The target is a HEAT repeat domain-containing protein.

Target sequence: MPDNVGSWKPGPRVTELLFVDFDGLTADPDDVISDGLDGGYRERTKALREVLRDPGEDPAGRFLACVALTRWGDPVGYETVVQGAGSPESVPWRGAAYDRLYGHDDTFGVLADAVGDSSDMVEERGTADQRLEAAASLLNVADRVPFDRHISSLLHQDVVAACPDVIKATVARGVVRLTEESPRHDLGLQLALLIEAVGRVDRSWSEEAACHLAAAHPGERALKELSADRDGLPLG

Starting nanobody, numbered sequentially along the chain: QVQLVESGGGLVRTGGSLRLSCAASGSISGGYRFKWYRQAPGLQREWIATIKIPLWIYYASSVEGRFTGSRENEETVYLYLNNLEPEDTAVYYCEVKHRGGRPSYWGQGTQVTVSS

Co-folded model of the target and the binder:
Amino acid sequence: MPDNVGSWKPGPRVTELLFVDFDGLTADPDDVISDGLDGGYRERTKALREVLRDPGEDPAGRFLACVALTRWGDPVGYETVVQGAGSPESVPWRGAAYDRLYGHDDTFGVLADAVGDSSDMVEERGTADQRLEAAASLLNVADRVPFDRHISSLLHQDVVAACPDVIKATVARGVVRLTEESPRHDLGLQLALLIEAVGRVDRSWSEEAACHLAAAHPGERALKELSADRDGLPLG
Amino acid sequence: QVQLVESGGGLVRTGGSLRLSCAASGSISGGYRFKWYRQAPGLQREWIATIKIPLWIYYASSVEGRFTGSRENEETVYLYLNNLEPEDTAVYYCEVKHRGGRPSYWGQGTQVTVSS
Repeated sequence: MPDNVGSWKPGPRVTELLFVDFDGLTADPDDVISDGLDGGYRERTKALREVLRDPGEDPAGRFLACVALTRWGDPVGYETVVQGAGSPESVPWRGAAYDRLYGHDDTFGVLADAVGDSSDMVEERGTADQRLEAAASLLNVADRVPFDRHISSLLHQDVVAACPDVIKATVARGVVRLTEESPRHDLGLQLALLIEAVGRVDRSWSEEAACHLAAAHPGERALKELSADRDGLPLG
Repeated sequence: QVQLVESGGGLVRTGGSLRLSCAASGSISGGYRFKWYRQAPGLQREWIATIKIPLWIYYASSVEGRFTGSRENEETVYLYLNNLEPEDTAVYYCEVKHRGGRPSYWGQGTQVTVSS
């Protein structure tokens, strides 16, 4: 079965909402989402919520609706991210964004970017707590779900300050998984990035966790991150 | 600085096919996406496809089902143009754009001409 290369076609509703910009011109959805930040999101949010909640709509279209709503700081977007993180094997859009170069499902990484990037919307939308909950939910599954470097998009100061125990627990489970399994994605890299982030609020934990991760044979990218982070942290 | 080179354009009969390529000369990784546009004489430039790194591909409705994008590596993408019609005659452009919207780099374009 071919990966999602070259064959997906948005339905009419998703086309109108995410492939036509606010001047009526054909555009890609990343540009439509970015342009919507200026207030255009208000015109499309209700319809995108309907797309997201419609089980008859194509899963990739529902995924894009979730990305847009989340990037715009919408509570339905954040709620959907939380639900998906609670049952990652059951999300209707599993595989809709596959990374052919590194061989993993990239949909949670894209949602992590949307949650992280939406920090600029939450004051206007009144959804700062919902964003923190969505971020915590994604961080809580980072021992099981591929994010690669997208995990860093979640690691804003406010998220790390609010969720250090969630991150620490995820790192602990992830190190165990590395010693007992051979994950198909670069789990070690994700854990190294999490450890570095918590080091900003708990240096002694971070130093100990880095040693545990290094001993678990986390892979070259993870070791490179741990080495760079330790250069920035005095040992003595 | 990133420089882009499009190639693969040419003259083809109605119903024919071409493969366009866009190659970046600098190192680009994570966060960059390739976009394809076209511009027919007297018309505005039209977005037609986006190929994300390392993600999936979006198509404009005007080309869906006929054009197929693919990616060879982090620096090179293709656009397969199938079932070409005279209305597809245009200069085809490649743009490389970071997820944050800057920087953005453009190629010089490659001419596609579809004859009856």

All structures and binding effects here are computed, not measured.

## Gly100 to Arg

The first variant swaps Gly100 to Arg in CDR3. The starting nanobody cannot be placed reliably on the target, so the glycine's contacts are unknown. Computed binding goes up, and this becomes the working design. The arginine forms a salt bridge with target Asp117, which may help anchor the loop.

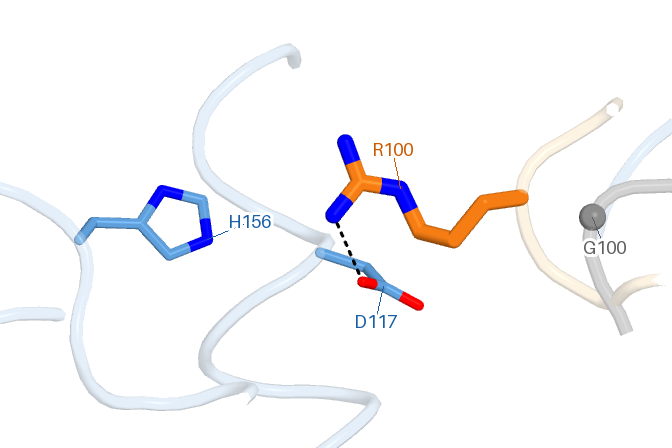
Gly100 to Arg near target Asp117 and His156, with the old side chain gray, the new one orange and target residues blue. Here and below, any dashes link polar atoms that lie close in one sampled model; only those that persist from model to model count as bonds in the text.

## Gly30 to Tyr

CDR1's Gly30, which has no consistent target contact, becomes Tyr. The predicted effect is positive, and the swap stays. The ring lies against target Arg149 and His150, probably supplying surface that glycine lacks.

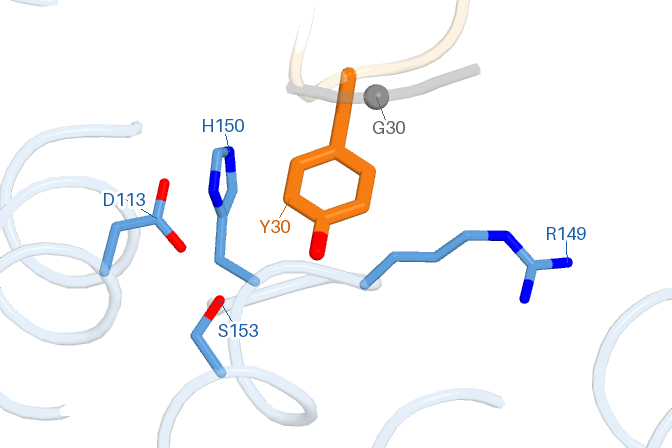
Gly30 to Tyr beside target Asp113, Arg149, His150 and Ser153.

## Arg102 to Lys

Next is Arg102 to Lys, at a CDR3 position with no lasting hold on the target. This variant is expected to be a stronger binder and is carried forward. The lysine finds no partner either, and binder Trp56 loses touch with target Ala60, so the contacts leave the gain unexplained.

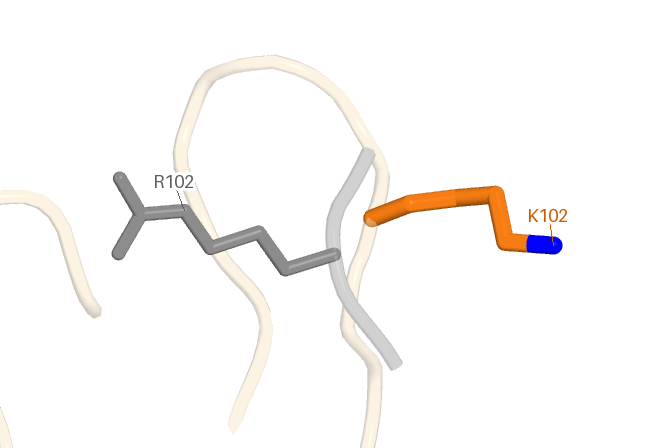
Arg102 to Lys, with no target residue near enough to draw.

## Ser104 to Gly

Ser104, also in CDR3 and clear of the target, is swapped to Gly. Computed binding goes down, so serine stays. The glycine makes no contact, while binder Arg100 gains a salt bridge to target Asp120 but approaches the like-charged target Arg71. A looser loop may be the cost.

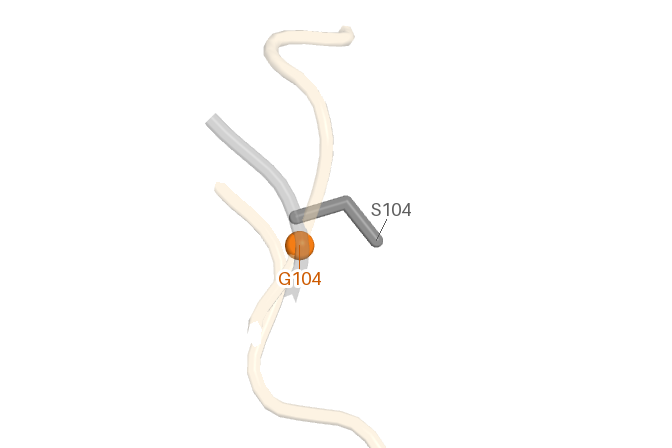
Ser104 to Gly, with no target residue within drawing range.

## Arg100 to Leu

Swapping binder Arg100 to Leu replaces the residue that salt-bridges target Asp117. Computed binding holds about level, and the working design keeps Arg. Leucine still rests against Asp117, suggesting that packing here matters more than charge.

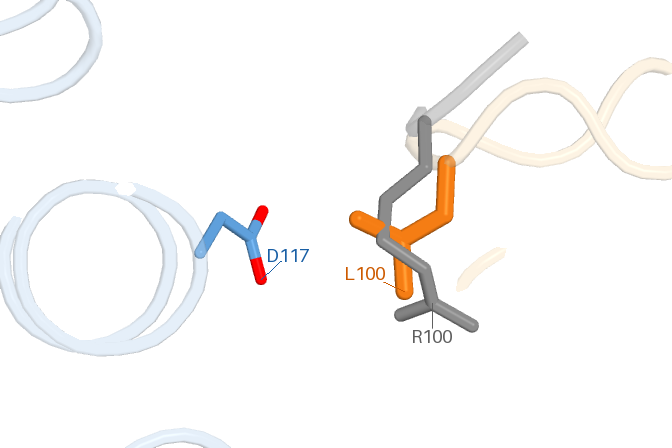
Arg100 to Leu next to target Asp117.

## Leu55 to Ile

In CDR2, Leu55 becomes Ile. The leucine touches target Val5, Tyr98 and Arg100, and its backbone hydrogen-bonds to that of target Gly6. The predicted effect is negative, and the swap is dropped. Isoleucine keeps Val5 and Tyr98 and adds Ala97, but loses Arg100 and the hydrogen bond. Branching close to the backbone may strain this loop.

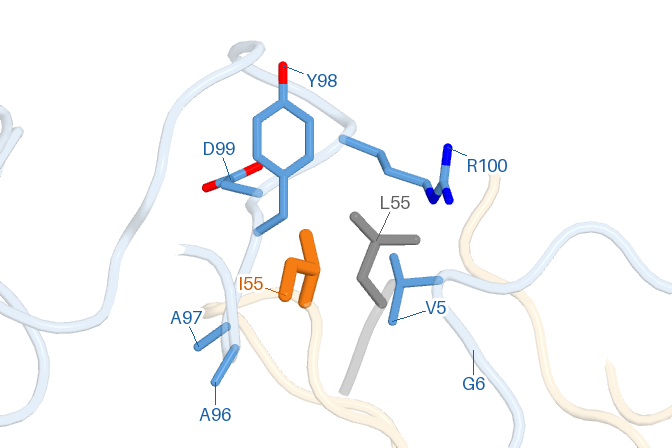
Leu55 to Ile among target Val5, Gly6 and Ala96 through Arg100.

## Tyr58 to Trp

This variant changes Tyr58 to Trp, where CDR2 meets target Trp8, Phe19, Pro29 and Leu64. Computed binding goes up, making it the working design. Tryptophan gives up Leu64 but keeps the rest and reaches target Asp28 and Asp30, while binder Arg33 gains a salt bridge to target Asp31. The larger ring likely covers this partly hydrophobic patch more fully.

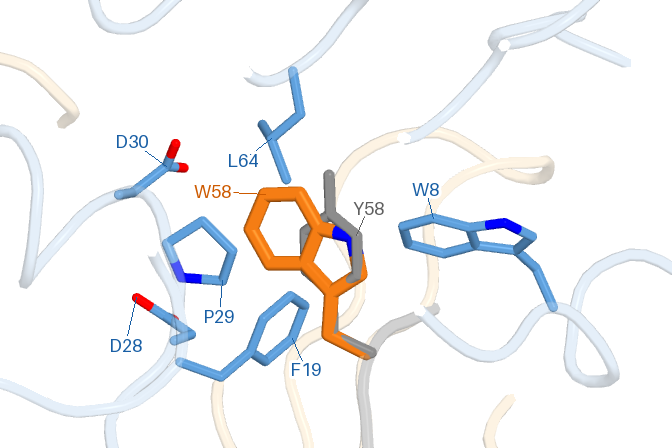
Tyr58 to Trp with target Trp8, Phe19, Asp28, Pro29, Asp30 and Leu64.

## Tyr30 to Asp

Binder Tyr30, lying against target Arg149 and His150, is swapped to Asp. The predicted effect is roughly neutral, and Tyr is retained. Aspartate keeps the Arg149 contact, loses His150 and sits near the like-charged target Asp148. The position seems tolerant of very different side chains.

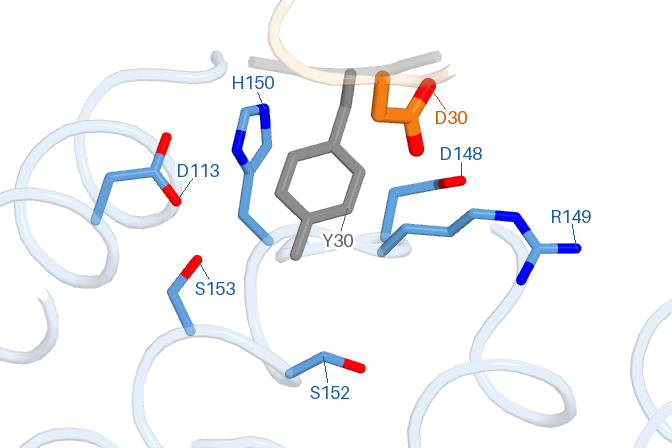
Tyr30 to Asp near target Asp148, Arg149 and His150.

## Ile53 to Tyr

Ile53 in CDR2 contacts target Ala97, Asp99 and Asp106, and here it becomes Tyr. The variant is expected to be a weaker binder and is set aside. Tyrosine touches and hydrogen-bonds to Asp106 but loses the other two, perhaps because the long ring cannot settle where isoleucine fits.

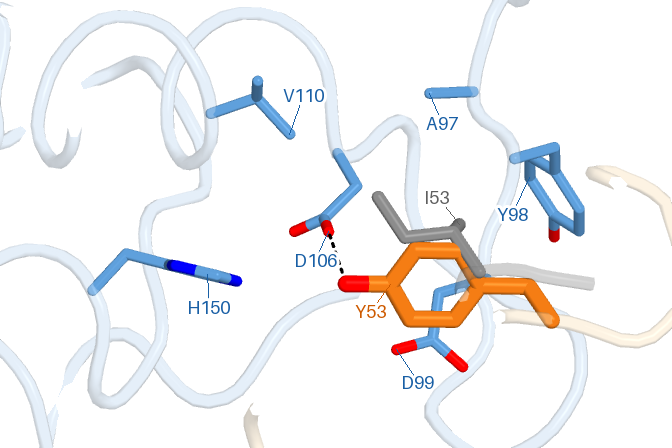
Ile53 to Tyr near target Ala97, Asp99 and Asp106.

## Arg100 to His

Binder Arg100, paired with target Asp117 but close to the positive target Arg71, is swapped to His. Computed binding is essentially unchanged, so Arg remains. Histidine lies against Asp117 and hydrogen-bonds to Arg71. Arg, Leu and His all touch Asp117, which may be why they fare alike.

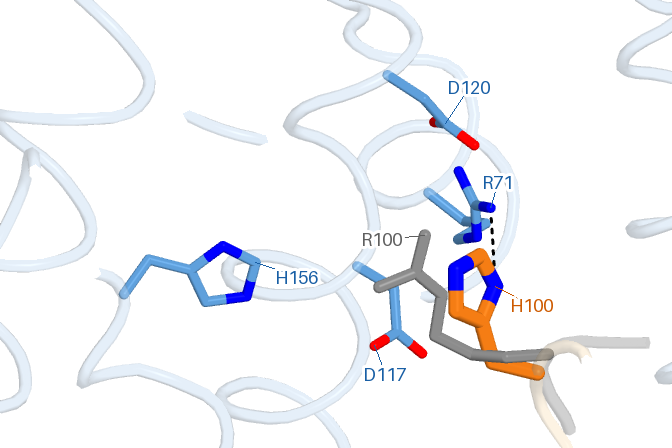
Arg100 to His with target Arg71, Asp117, Asp120 and His156.

## Trp56 to Phe

The swap is Trp56 to Phe in CDR2. The tryptophan nestles against target Phe63, Leu64 and Ala97 and hydrogen-bonds to the backbone of target Ala96. Computed binding goes down sharply, and Trp stays. Phenylalanine touches Phe63, Ala96 and Ala97 but misses Leu64 and has no ring NH to donate. The site appears to need the indole's size, its hydrogen bond, or both.

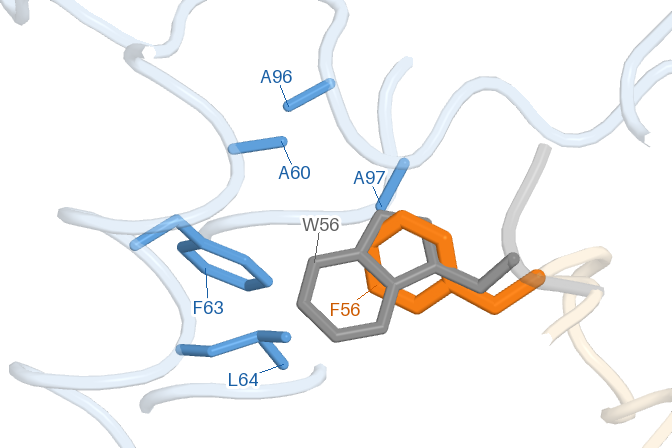
Trp56 to Phe among target Ala60, Phe63, Leu64, Ala96 and Ala97.

## Thr50 to Glu

Thr50 of CDR2, which touches and hydrogen-bonds to target Asp28, becomes Glu. The predicted effect is strongly negative, and the variant is discarded. The nanobody no longer docks in a reliable way. A longer, negative side chain probably crowds and repels the acidic stretch around Asp28.

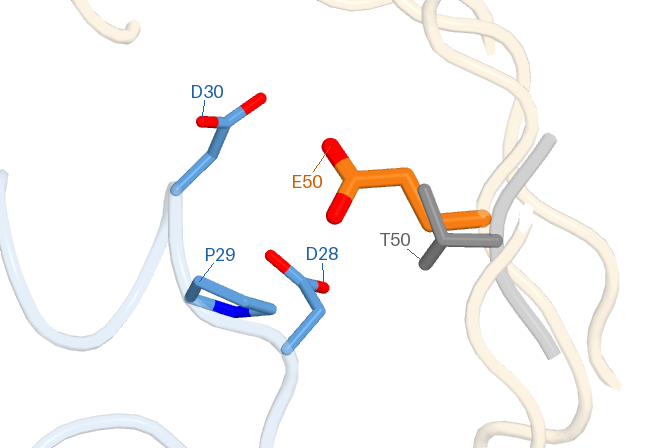
Thr50 to Glu by target Asp28, Pro29 and Asp30.

## Tyr30 to Leu

Binder Tyr30, still against target Arg149 and His150, is now swapped to Leu. Computed binding scarcely moves, and the working design stands. Leucine preserves both contacts. Taken with the Asp variant, this suggests that having a side chain helps but an aromatic ring is unnecessary.

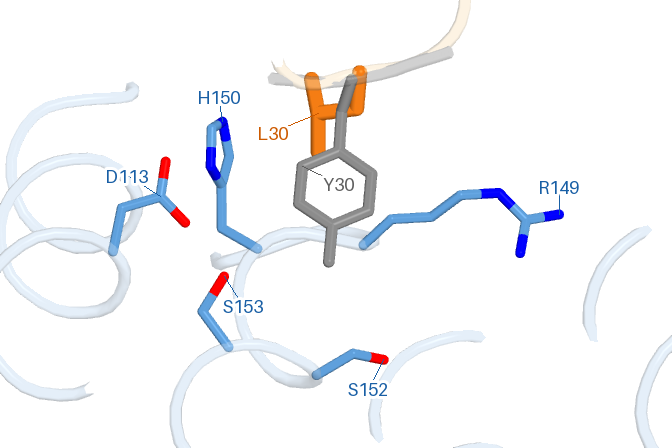
Tyr30 to Leu near target Arg149, His150 and Ser153.

## Pro54 to Asn

CDR2's Pro54, in contact with target Arg100, changes to Asn. The result is expected to be a stronger binder and becomes the working design. Asparagine lies against target Asp99 and Asp106 and hydrogen-bonds to the latter. Binder Ile53 gives up both aspartates, and binder Leu55 leaves target Tyr98. The loop seems to resettle, presenting an amide better suited to these acids.

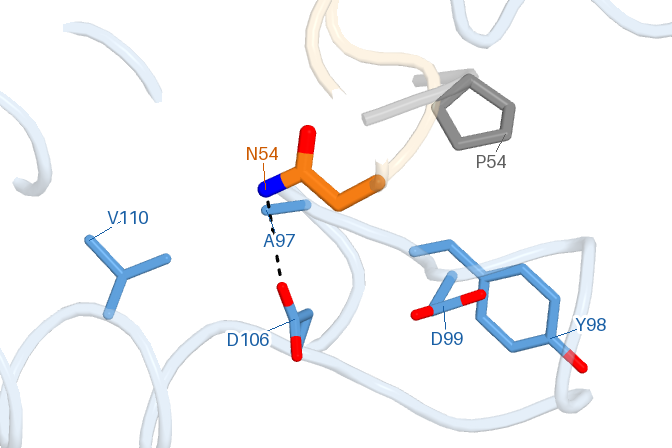
Pro54 to Asn near target Asp99 and Asp106, with the old binder laid onto the new pose.

## Gly31 to Asn, Lys52 to Leu, Leu55 to Gly

This variant combines Gly31 to Asn in CDR1 with Lys52 to Leu and Leu55 to Gly in CDR2. Gly31 has no regular partner, Lys52 salt-bridges target Asp30, and Leu55 touches target Arg100. The predicted effect is positive, and all three are kept.

None of the new residues holds a steady target contact. Binder Arg33 loses salt bridges to target Asp28 and Asp31, binder Tyr30 loses a hydrogen bond to target Ser153, and binder Arg71 picks up target Leu101. These shifts do not explain the gain, and no single swap can be credited.

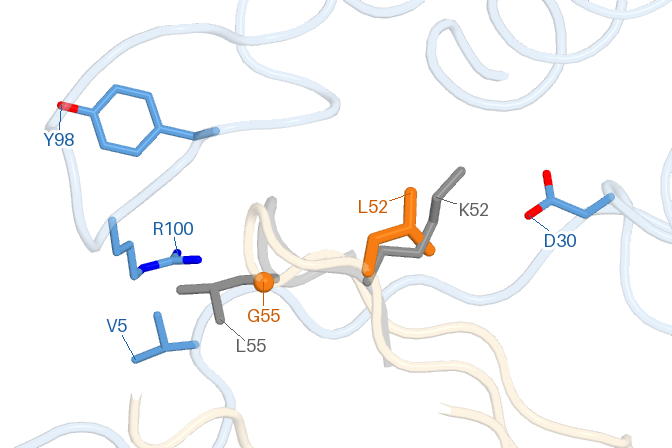
Leu55 to Gly and Lys52 to Leu with target Val5, Asp30, Tyr98 and Arg100.

## Arg33 to Asn, Lys35 to Pro, Thr50 to Val

Here CDR1 takes Arg33 to Asn and Lys35 to Pro, while CDR2 takes Thr50 to Val. Arg33 salt-bridges target Asp30, Lys35 pairs with target Asp28 and Asp31, and Thr50 hydrogen-bonds to Asp28. Computed binding goes down steeply, and none is kept. No dependable placement remains. The acidic patch loses three partners at once, and proline may distort the strand, but the separate effects are unknown.

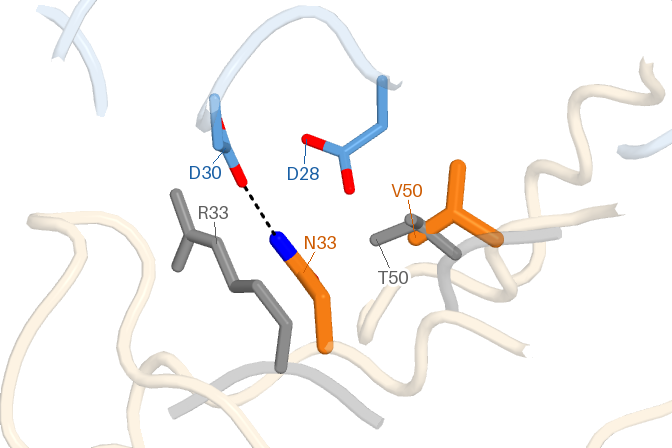
Arg33 to Asn and Thr50 to Val beside target Asp28 and Asp30.

## What the target wants

The best design carries Tyr30, Asn31, Leu52, Asn54, Gly55, Trp58, Arg100 and Lys102. It has a confidently modelled interface and is expected to be a far stronger binder than the start.

Final sequence: QVQLVESGGGLVRTGGSLRLSCAASGSISYNYRFKWYRQAPGLQREWIATILINGWIWYASSVEGRFTGSRENEETVYLYLNNLEPEDTAVYYCEVKHRRGKPSYWGQGTQVTVSS

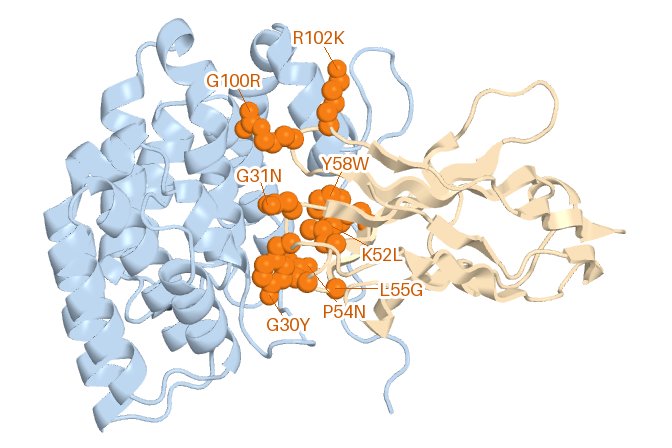
The whole final complex, with the target pale blue, the binder pale orange and side chains that differ from the start as orange spheres.

The predictions favor large aromatics on the target's hydrophobic surface: binder Trp56 against Trp8, Phe63, Leu64 and Ala97, and binder Trp58 against Trp8, Phe19 and Pro29. Framework Trp47 also meets target Phe19, though it was never varied.

They also favor positive charges and hydrogen-bond donors facing the target's aspartates. Binder Arg33, Lys35, Thr50 and the untested Lys97 cover target Asp28, Asp30 and Asp31. Binder Asn54 meets target Asp106, and binder Arg99, also untested, pairs with target Asp113 and Asp117. Binder positions 30 and 100 prefer a side chain to glycine but accept varied chemistry.

The predictions argue most strongly against shrinking Trp56 to Phe, placing an acid at binder position 50, or stripping away the acidic patch's partners together. They also disfavor Tyr at 53, Ile at 55 and Gly at 104.